A tyrosine on one of the target's helices is the landmark of this site, offering a binder both an aromatic ring to lean on and a hydroxyl for hydrogen bonding. The target is a cytochrome c-type biogenesis protein, and the binder is a nanobody. All structures and binding effects described here are computed, not measured.

Target sequence: MGAIANDKVVERDKTMHKITKSLKCLVCNGESVYDSNSNFAIAMREFIRSELEQGRDEEQIINDVVSAYGEEILLNPFFSLKTTWLWLLPGLLLILGFYKLFTNKNLSRMGIS

Starting nanobody: QVQLQESGGGLVQAGDSLRLSCAASGRSISKLTAGWFRQAPGKEREFVAASYDDTVYADSVKGRFTISRNNAKNTVYLQMNSLKPEDTAVYYCVATIFTDEFFVKDSSLWAYWGQGTQVTVSS

The predicted pose of the binder on its target:
């Protein structure tokens, strides 16, 4: 029982640190919730701790936070698969622009290859 | 995303009553702490009231203002009675996921703010 209880506490601490490092302090200038001493960061850490103690997992907690504050609260946009699609649109436009430049005289006709 | 829209502000006489409404969208208010701040011209934003597990009021409005909510309409109300000229301010509806009473009076904890509604109390 003691070894299992210690493993659960260590796992919760690892999960809490992972979550708080992935969230930005919205009232701070670029700090994570993990690093900040702001009241926002303190309150968010207490919220996450309480949720983990109630048995909620990382995905559930992050979903609730994102639902409340939007994806802007995530420090690493790579954790948001939905924003990956947004980066593809500008890239596609640049590629299409390059393609039009290489096809020369067809640019003025708005031709589609 | 949570969007907040205040309504119900206006010009009233001292001693009058006024009820502010705040419609929330994007998330159910039942999962949020909602509250009100106000800002008088040339002053910093001041906590007015919050509704979470219980209600909390600034000392200057206790007994005159009542915060309430209707979860079915996703709306928060501020009933303001016995209005005074010093209550003149822009009133902001605010929301957060935090429920700790120590932090609800700190404006930095309220990440989402409405656009504000003007309340003017003439003497």

Residues are numbered sequentially along each chain, without an antibody numbering scheme. The nanobody starts out binding mainly through its CDR3 loop, where all the mutations fall. Its T96 and the backbone of I97 hydrogen-bond to that tyrosine, the target's Y69, while its F98 lies against the target's F40, A43, M44 and F47. Each round mutates the template, the best design so far, and is compared with it.

## Round 1: S108E

S108E is predicted to be harmless, though no help. The binder's serine only grazes the target's V27, N39 and F40, and glutamate retains just a faint contact with V27. Little seems to rest on this side chain here, and the template stays.

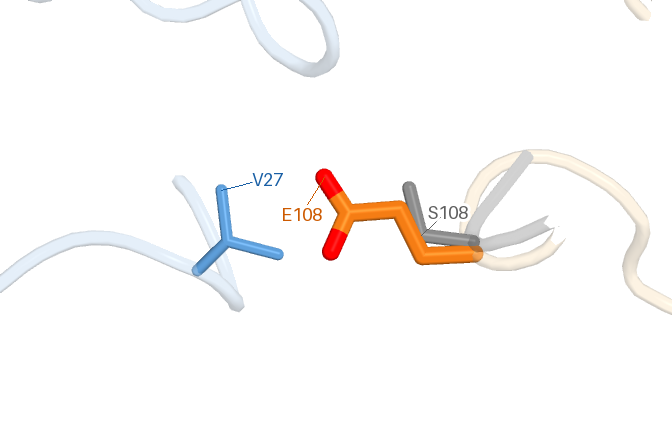
S108E near target V27, overlaid on the new pose, with the old side chain gray, the new one orange and target residues blue. Dashes in these pictures mark polar contacts in a single prediction; only those that persist from model to model count as bonds in the text.

## Round 2: A111E

A111E is predicted to weaken binding. The alanine rests against the target's Y69, and with glutamate the complex cannot be modelled reliably. A charged group is probably ill suited to this largely nonpolar spot, and alanine stays.

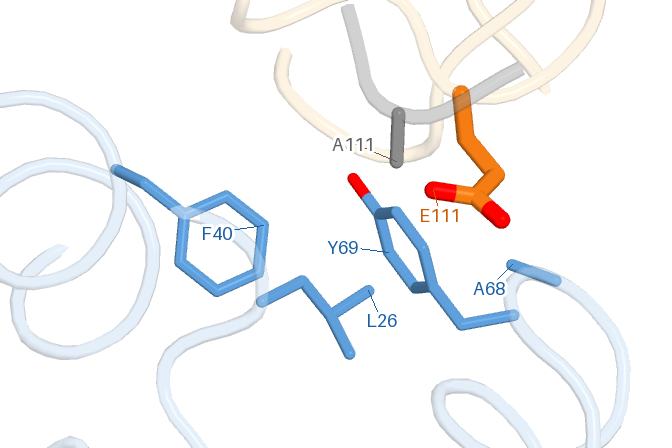
A111E beside target L26, F40, A68 and Y69.

## Round 3: F103Y

With F103Y, predicted binding is essentially unchanged. The ring keeps its contact with the target's N39 and trades I42 for A43. The added hydroxyl finds no hydrogen-bond partner on the target, and the mutation is not kept.

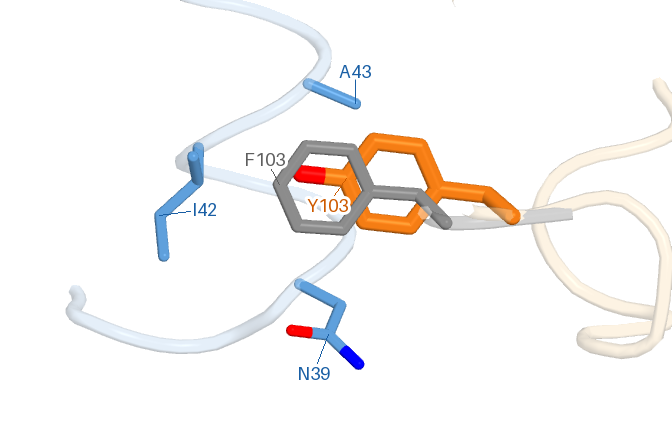
F103Y with target N39, I42 and A43.

## Round 4: T96Y

The predicted effect of T96Y is negative. Threonine hydrogen-bonds to the target's Y69, whereas the tyrosine variant has no dependable pose. Its hydroxyl sits at the end of a long, rigid side chain, perhaps too far out to make the same bond. Threonine remains.

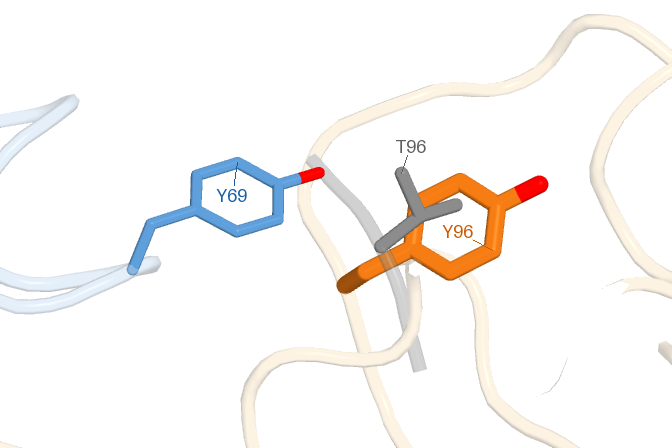
T96Y next to target Y69.

## Round 5: F103G/A111P

F103G/A111P is predicted to strengthen binding and becomes the template. Glycine gives up the contacts with the target's N39 and I42, but the binder's neighboring F102 takes them over. Proline keeps alanine's contact with Y69 and adds A68. It may also stiffen the loop, though the two mutations' contributions cannot be separated.

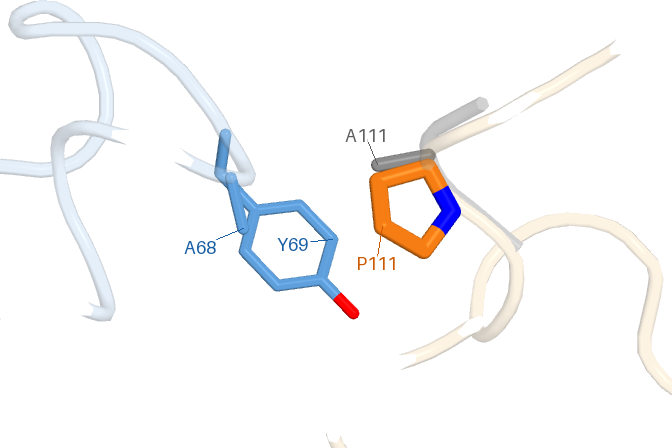
A111P with target A68 and Y69, the old binder overlaid on the new pose.

## Round 6: D106L/S108I/Y112L

D106L/S108I/Y112L is predicted to bind far worse and is discarded. In the template, D106 and S108 touch the target only lightly, and Y112 leans on the target's A68. Putting aliphatic side chains in place of these three hydrogen-bonding ones leaves no credible complex, and no single mutation can be blamed.

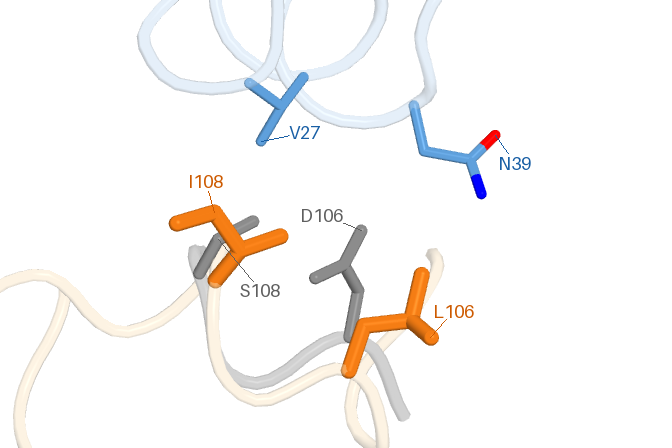
S108I and D106L near target V27 and N39.

## Round 7: S108E

On the present template, S108E is predicted to be harmful and is dropped. Serine brushes the target's V27, F40 and Y69, while glutamate settles against V27 alone. A charge beside valine may be costly, but the contacts do not clearly explain the difference from round 1.

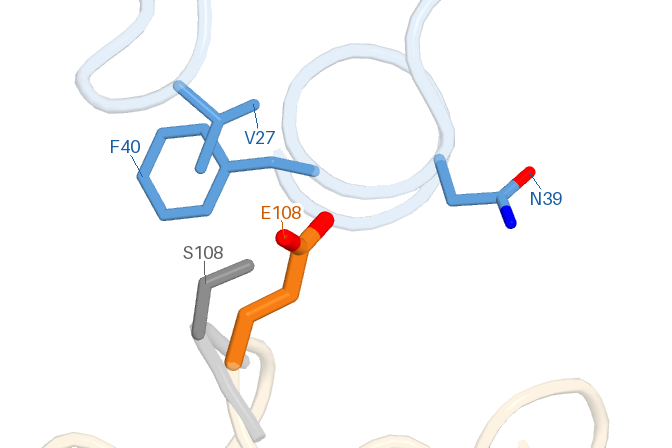
S108E with target V27, N39 and F40.

## Round 8: W110Y

W110Y is predicted to weaken binding, so tryptophan stays. It has no consistent contact with the target, whereas tyrosine just reaches the target's V27 and the binder's I97 gains contact with Y69. These additions do not account for the loss.

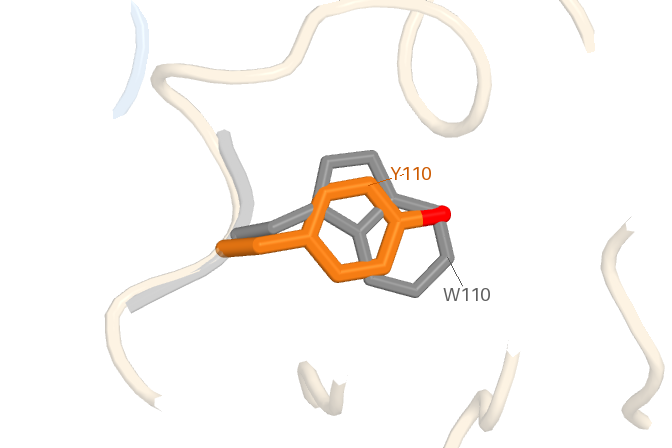
W110Y, overlaid on the new pose, with no target residue close enough to draw.

## Round 9: F98Y

F98Y has a strongly negative predicted effect. The phenylalanine nestles among the target's A43, M44, F47 and Y69, and one added hydroxyl leaves the model without a trustworthy pose. This greasy patch probably offers neither room nor a partner for it. The template is unchanged.

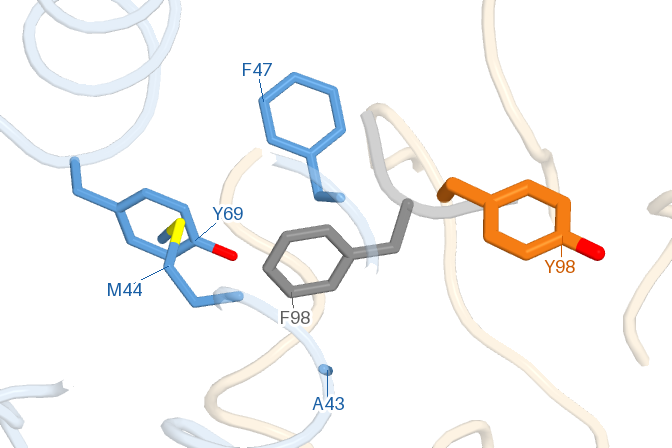
F98Y, placed on the template's pose, among target A43, M44, F47 and Y69.

## Round 10: T96R/D106H/L109W

T96R/D106H/L109W is predicted to bind much worse and is set aside. The template's T96 and D106 make only glancing contacts, but L109 covers the target's N39, F40 and A43 and hydrogen-bonds to Y69 through its backbone. All three replacements are larger, so crowding could explain why no convincing complex emerges.

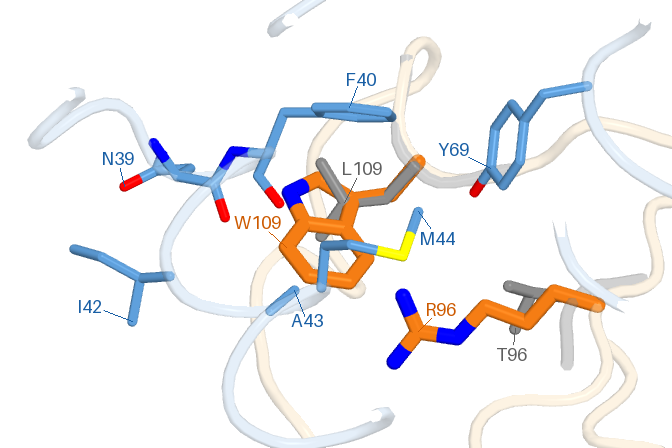
L109W and T96R, placed on the template's pose, with target N39, F40, I42, A43, M44 and Y69.

## Round 11: F102L/S108K/Y112R

F102L/S108K/Y112R is predicted to bind worse and is not adopted. Arginine goes beyond tyrosine's contact with the target's A68, hydrogen-bonding to the backbone of S67 and A68 and reaching Y69. Lysine lies against V27, and the binder's F98 gains F40.

However, L102 holds I42 without N39, and the binder's L109 loses A43. The lost packing along that target helix may outweigh the new hydrogen bonds.

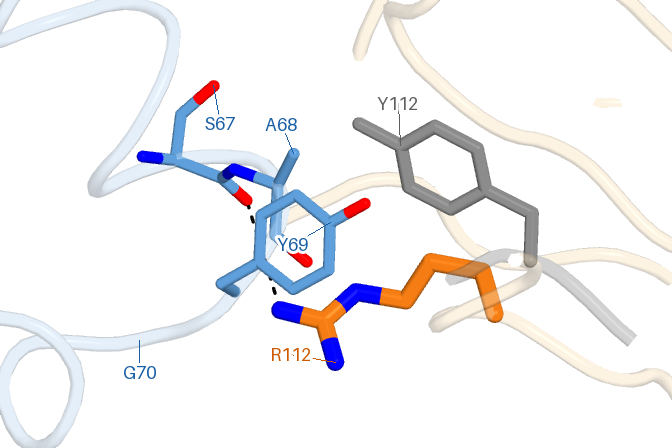
Y112R beside target S67, A68, Y69 and G70.

## Round 12: I97V

I97V is predicted to weaken binding sharply. Isoleucine touches both F47 and A68 of the target, and with valine, one carbon shorter, the pose becomes uncertain. The extra reach seems to matter for nonpolar packing between these two helices, and isoleucine stays.

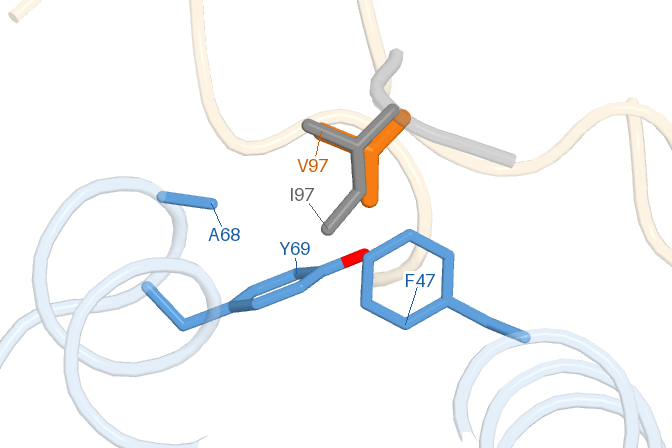
I97V with target F47, A68 and Y69.

## Round 13: T96N/F98L/L109F

T96N/F98L/L109F is predicted to bind better and becomes the template. Asparagine hydrogen-bonds to the target's Y69, which threonine was by now only skimming. Leucine keeps the contacts with A43, M44 and F47 and bonds to Y69 through its backbone. F109 retains N39 and A43 but gives up F40 and its own backbone bond to Y69.

The pose shifts, bringing the binder's R27 onto A68, I97 onto Y69 and D106 onto N39, while I97 leaves F47 and F102 leaves N39 and I42. The gain may come from better hydrogen bonding around Y69, but it belongs to the three mutations together.

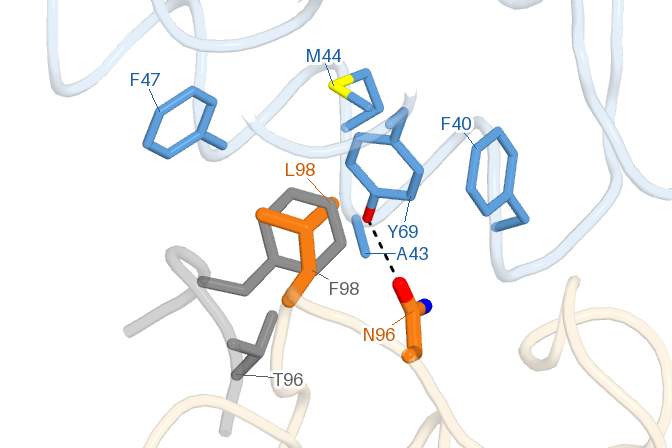
F98L and T96N with target F40, A43, M44, F47 and Y69.

## Round 14: W110Y

This time W110Y is predicted to be helpful, and it joins the template. Both rings merely graze the target's V27, so direct contacts offer no explanation. The reversal from round 8 suggests that the effect depends on the surrounding loop.

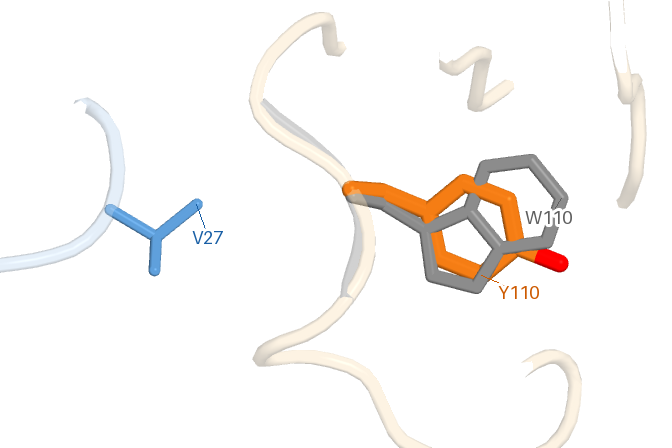
W110Y near target V27.

## Round 15: T99P/F102A/S108E

The predicted effect of T99P/F102A/S108E is strongly negative, and the template stands. T99 and F102 have no lasting target contact, but S108 now sits against the target's S38, hydrogen-bonds to the backbone of N39 and pairs backbone to backbone with F40. The variant cannot be placed with confidence. Glutamate may not fit this close junction, or the other mutations may distort the loop.

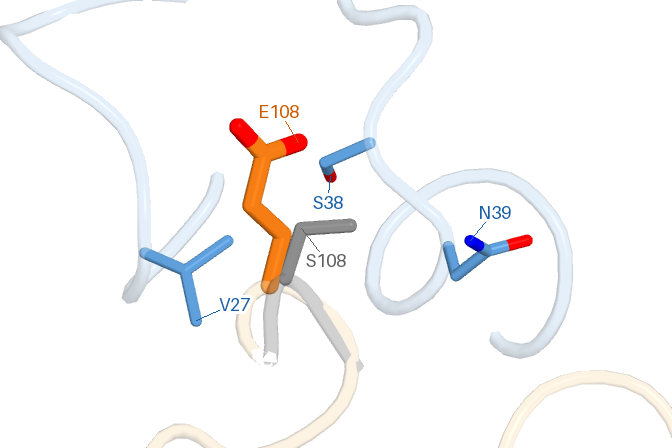
S108E, placed on the template's pose, near target V27, S38 and N39.

## Round 16: G103L/K105A/S108E

G103L/K105A/S108E is predicted to be very harmful and is rejected. The binder adopts a different pose, with leucine resting on the target's N39, which glycine scarcely reached. Position 105 stays clear of the target, and E108 keeps none of serine's contacts. The lost hydrogen bonds are a plausible cause, though not an isolated one.

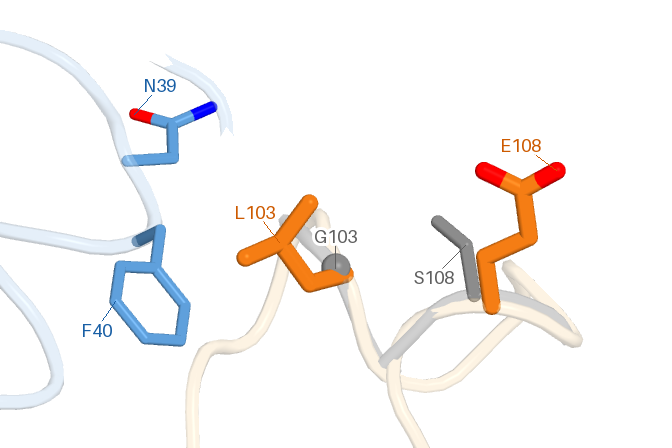
S108E and G103L with target N39 and F40, the old binder overlaid on the new pose.

## Round 17: S108W

S108W alone is predicted to weaken binding greatly. Serine fits closely against the target's S38, N39 and F40, and with tryptophan no reliable pose is found. The indole is probably too bulky to let the two backbones meet, and serine stays.

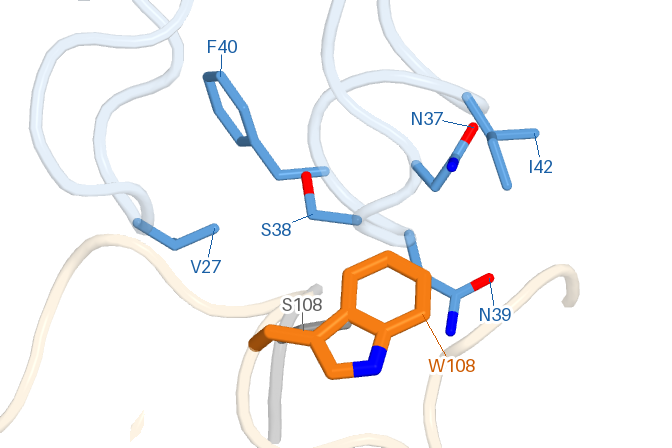
S108W, placed on the template's pose, among target V27, N37, S38, N39, F40 and I42.

## Round 18: G103H/S108I/P111F

G103H/S108I/P111F is predicted to bind far worse and is not kept. Glycine hardly touches the target's N39, but serine supplies hydrogen bonds, and P111 now tucks against the target's L26, V27 and F40. The variant's placement is doubtful, perhaps because three larger side chains crowd the interface.

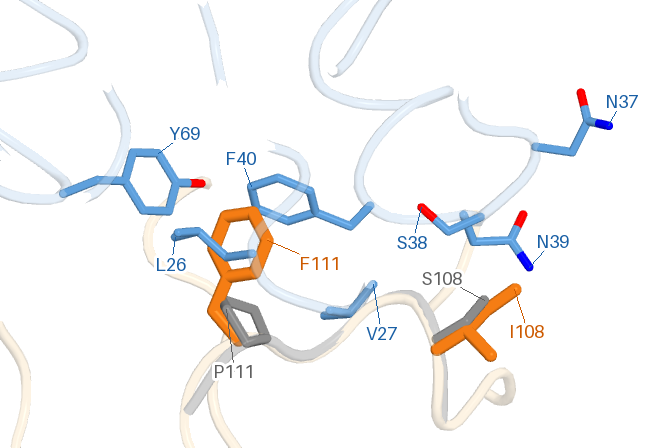
P111F and S108I, placed on the template's pose, with target L26, V27, N37, S38, N39, F40 and Y69.

## Round 19: L98S/F109L/Y110V

L98S/F109L/Y110V is predicted to weaken binding severely, leaving the template as it is. The binder's L98 covers the target's A43, M44 and F47, F109 meets N39 and A43, and Y110 skims V27. Shrinking all three yields no dependable complex. Polar serine on the greasy patch is a likely suspect, but it is not tested alone.

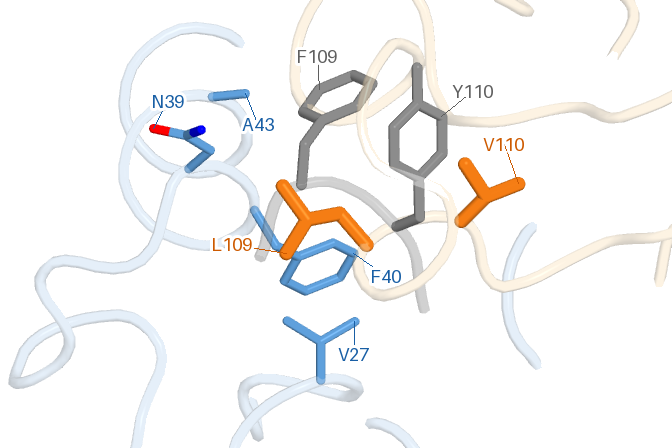
F109L and Y110V near target V27, N39, F40 and A43.

## What the target wants

The best design is the template from round 14, carrying T96N/F98L/F103G/L109F/W110Y/A111P. It is predicted to bind far better than the starting nanobody, and its interface is modelled with confidence.

Final nanobody: QVQLQESGGGLVQAGDSLRLSCAASGRSISKLTAGWFRQAPGKEREFVAASYDDTVYADSVKGRFTISRNNAKNTVYLQMNSLKPEDTAVYYCVANILTDEFGVKDSSFYPYWGQGTQVTVSS

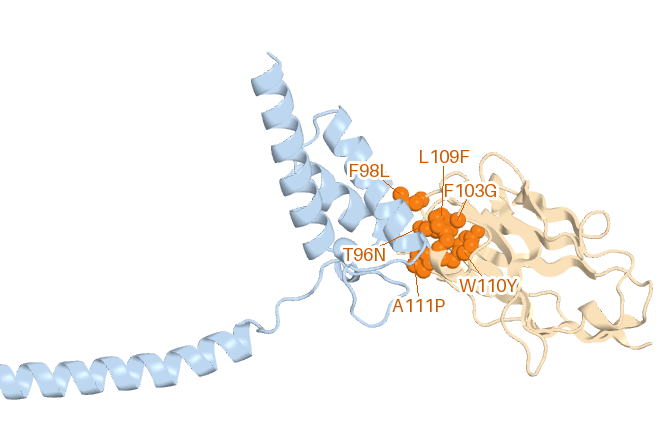
The final complex, with the target pale blue, the binder pale orange and side chains that differ from the start as orange spheres.

The predictions favor a CDR3 that combines hydrogen bonds with close nonpolar packing. Around the target's Y69, they favor a compact polar residue such as asparagine at binder position 96, isoleucine at 97 and tyrosine at 112. The patch formed by the target's A43, M44 and F47 suits leucine or phenylalanine at 98, with leucine also bonding to Y69 through its backbone.

Along the target's S38 to A43, the favored design uses D106 to hydrogen-bond to N39, a small serine at 108 to meet the backbone, and hydrophobic F109 to cover N39 and A43. Compact P111 sits against the target's L26, V27 and F40. Tyrosine at 110 is predicted to help only in the later loop.

The predictions argue against tyrosine at 96 or 98, shortening I97, glutamate at 111, and bulk or charge at 108 once it lies against the target's backbone.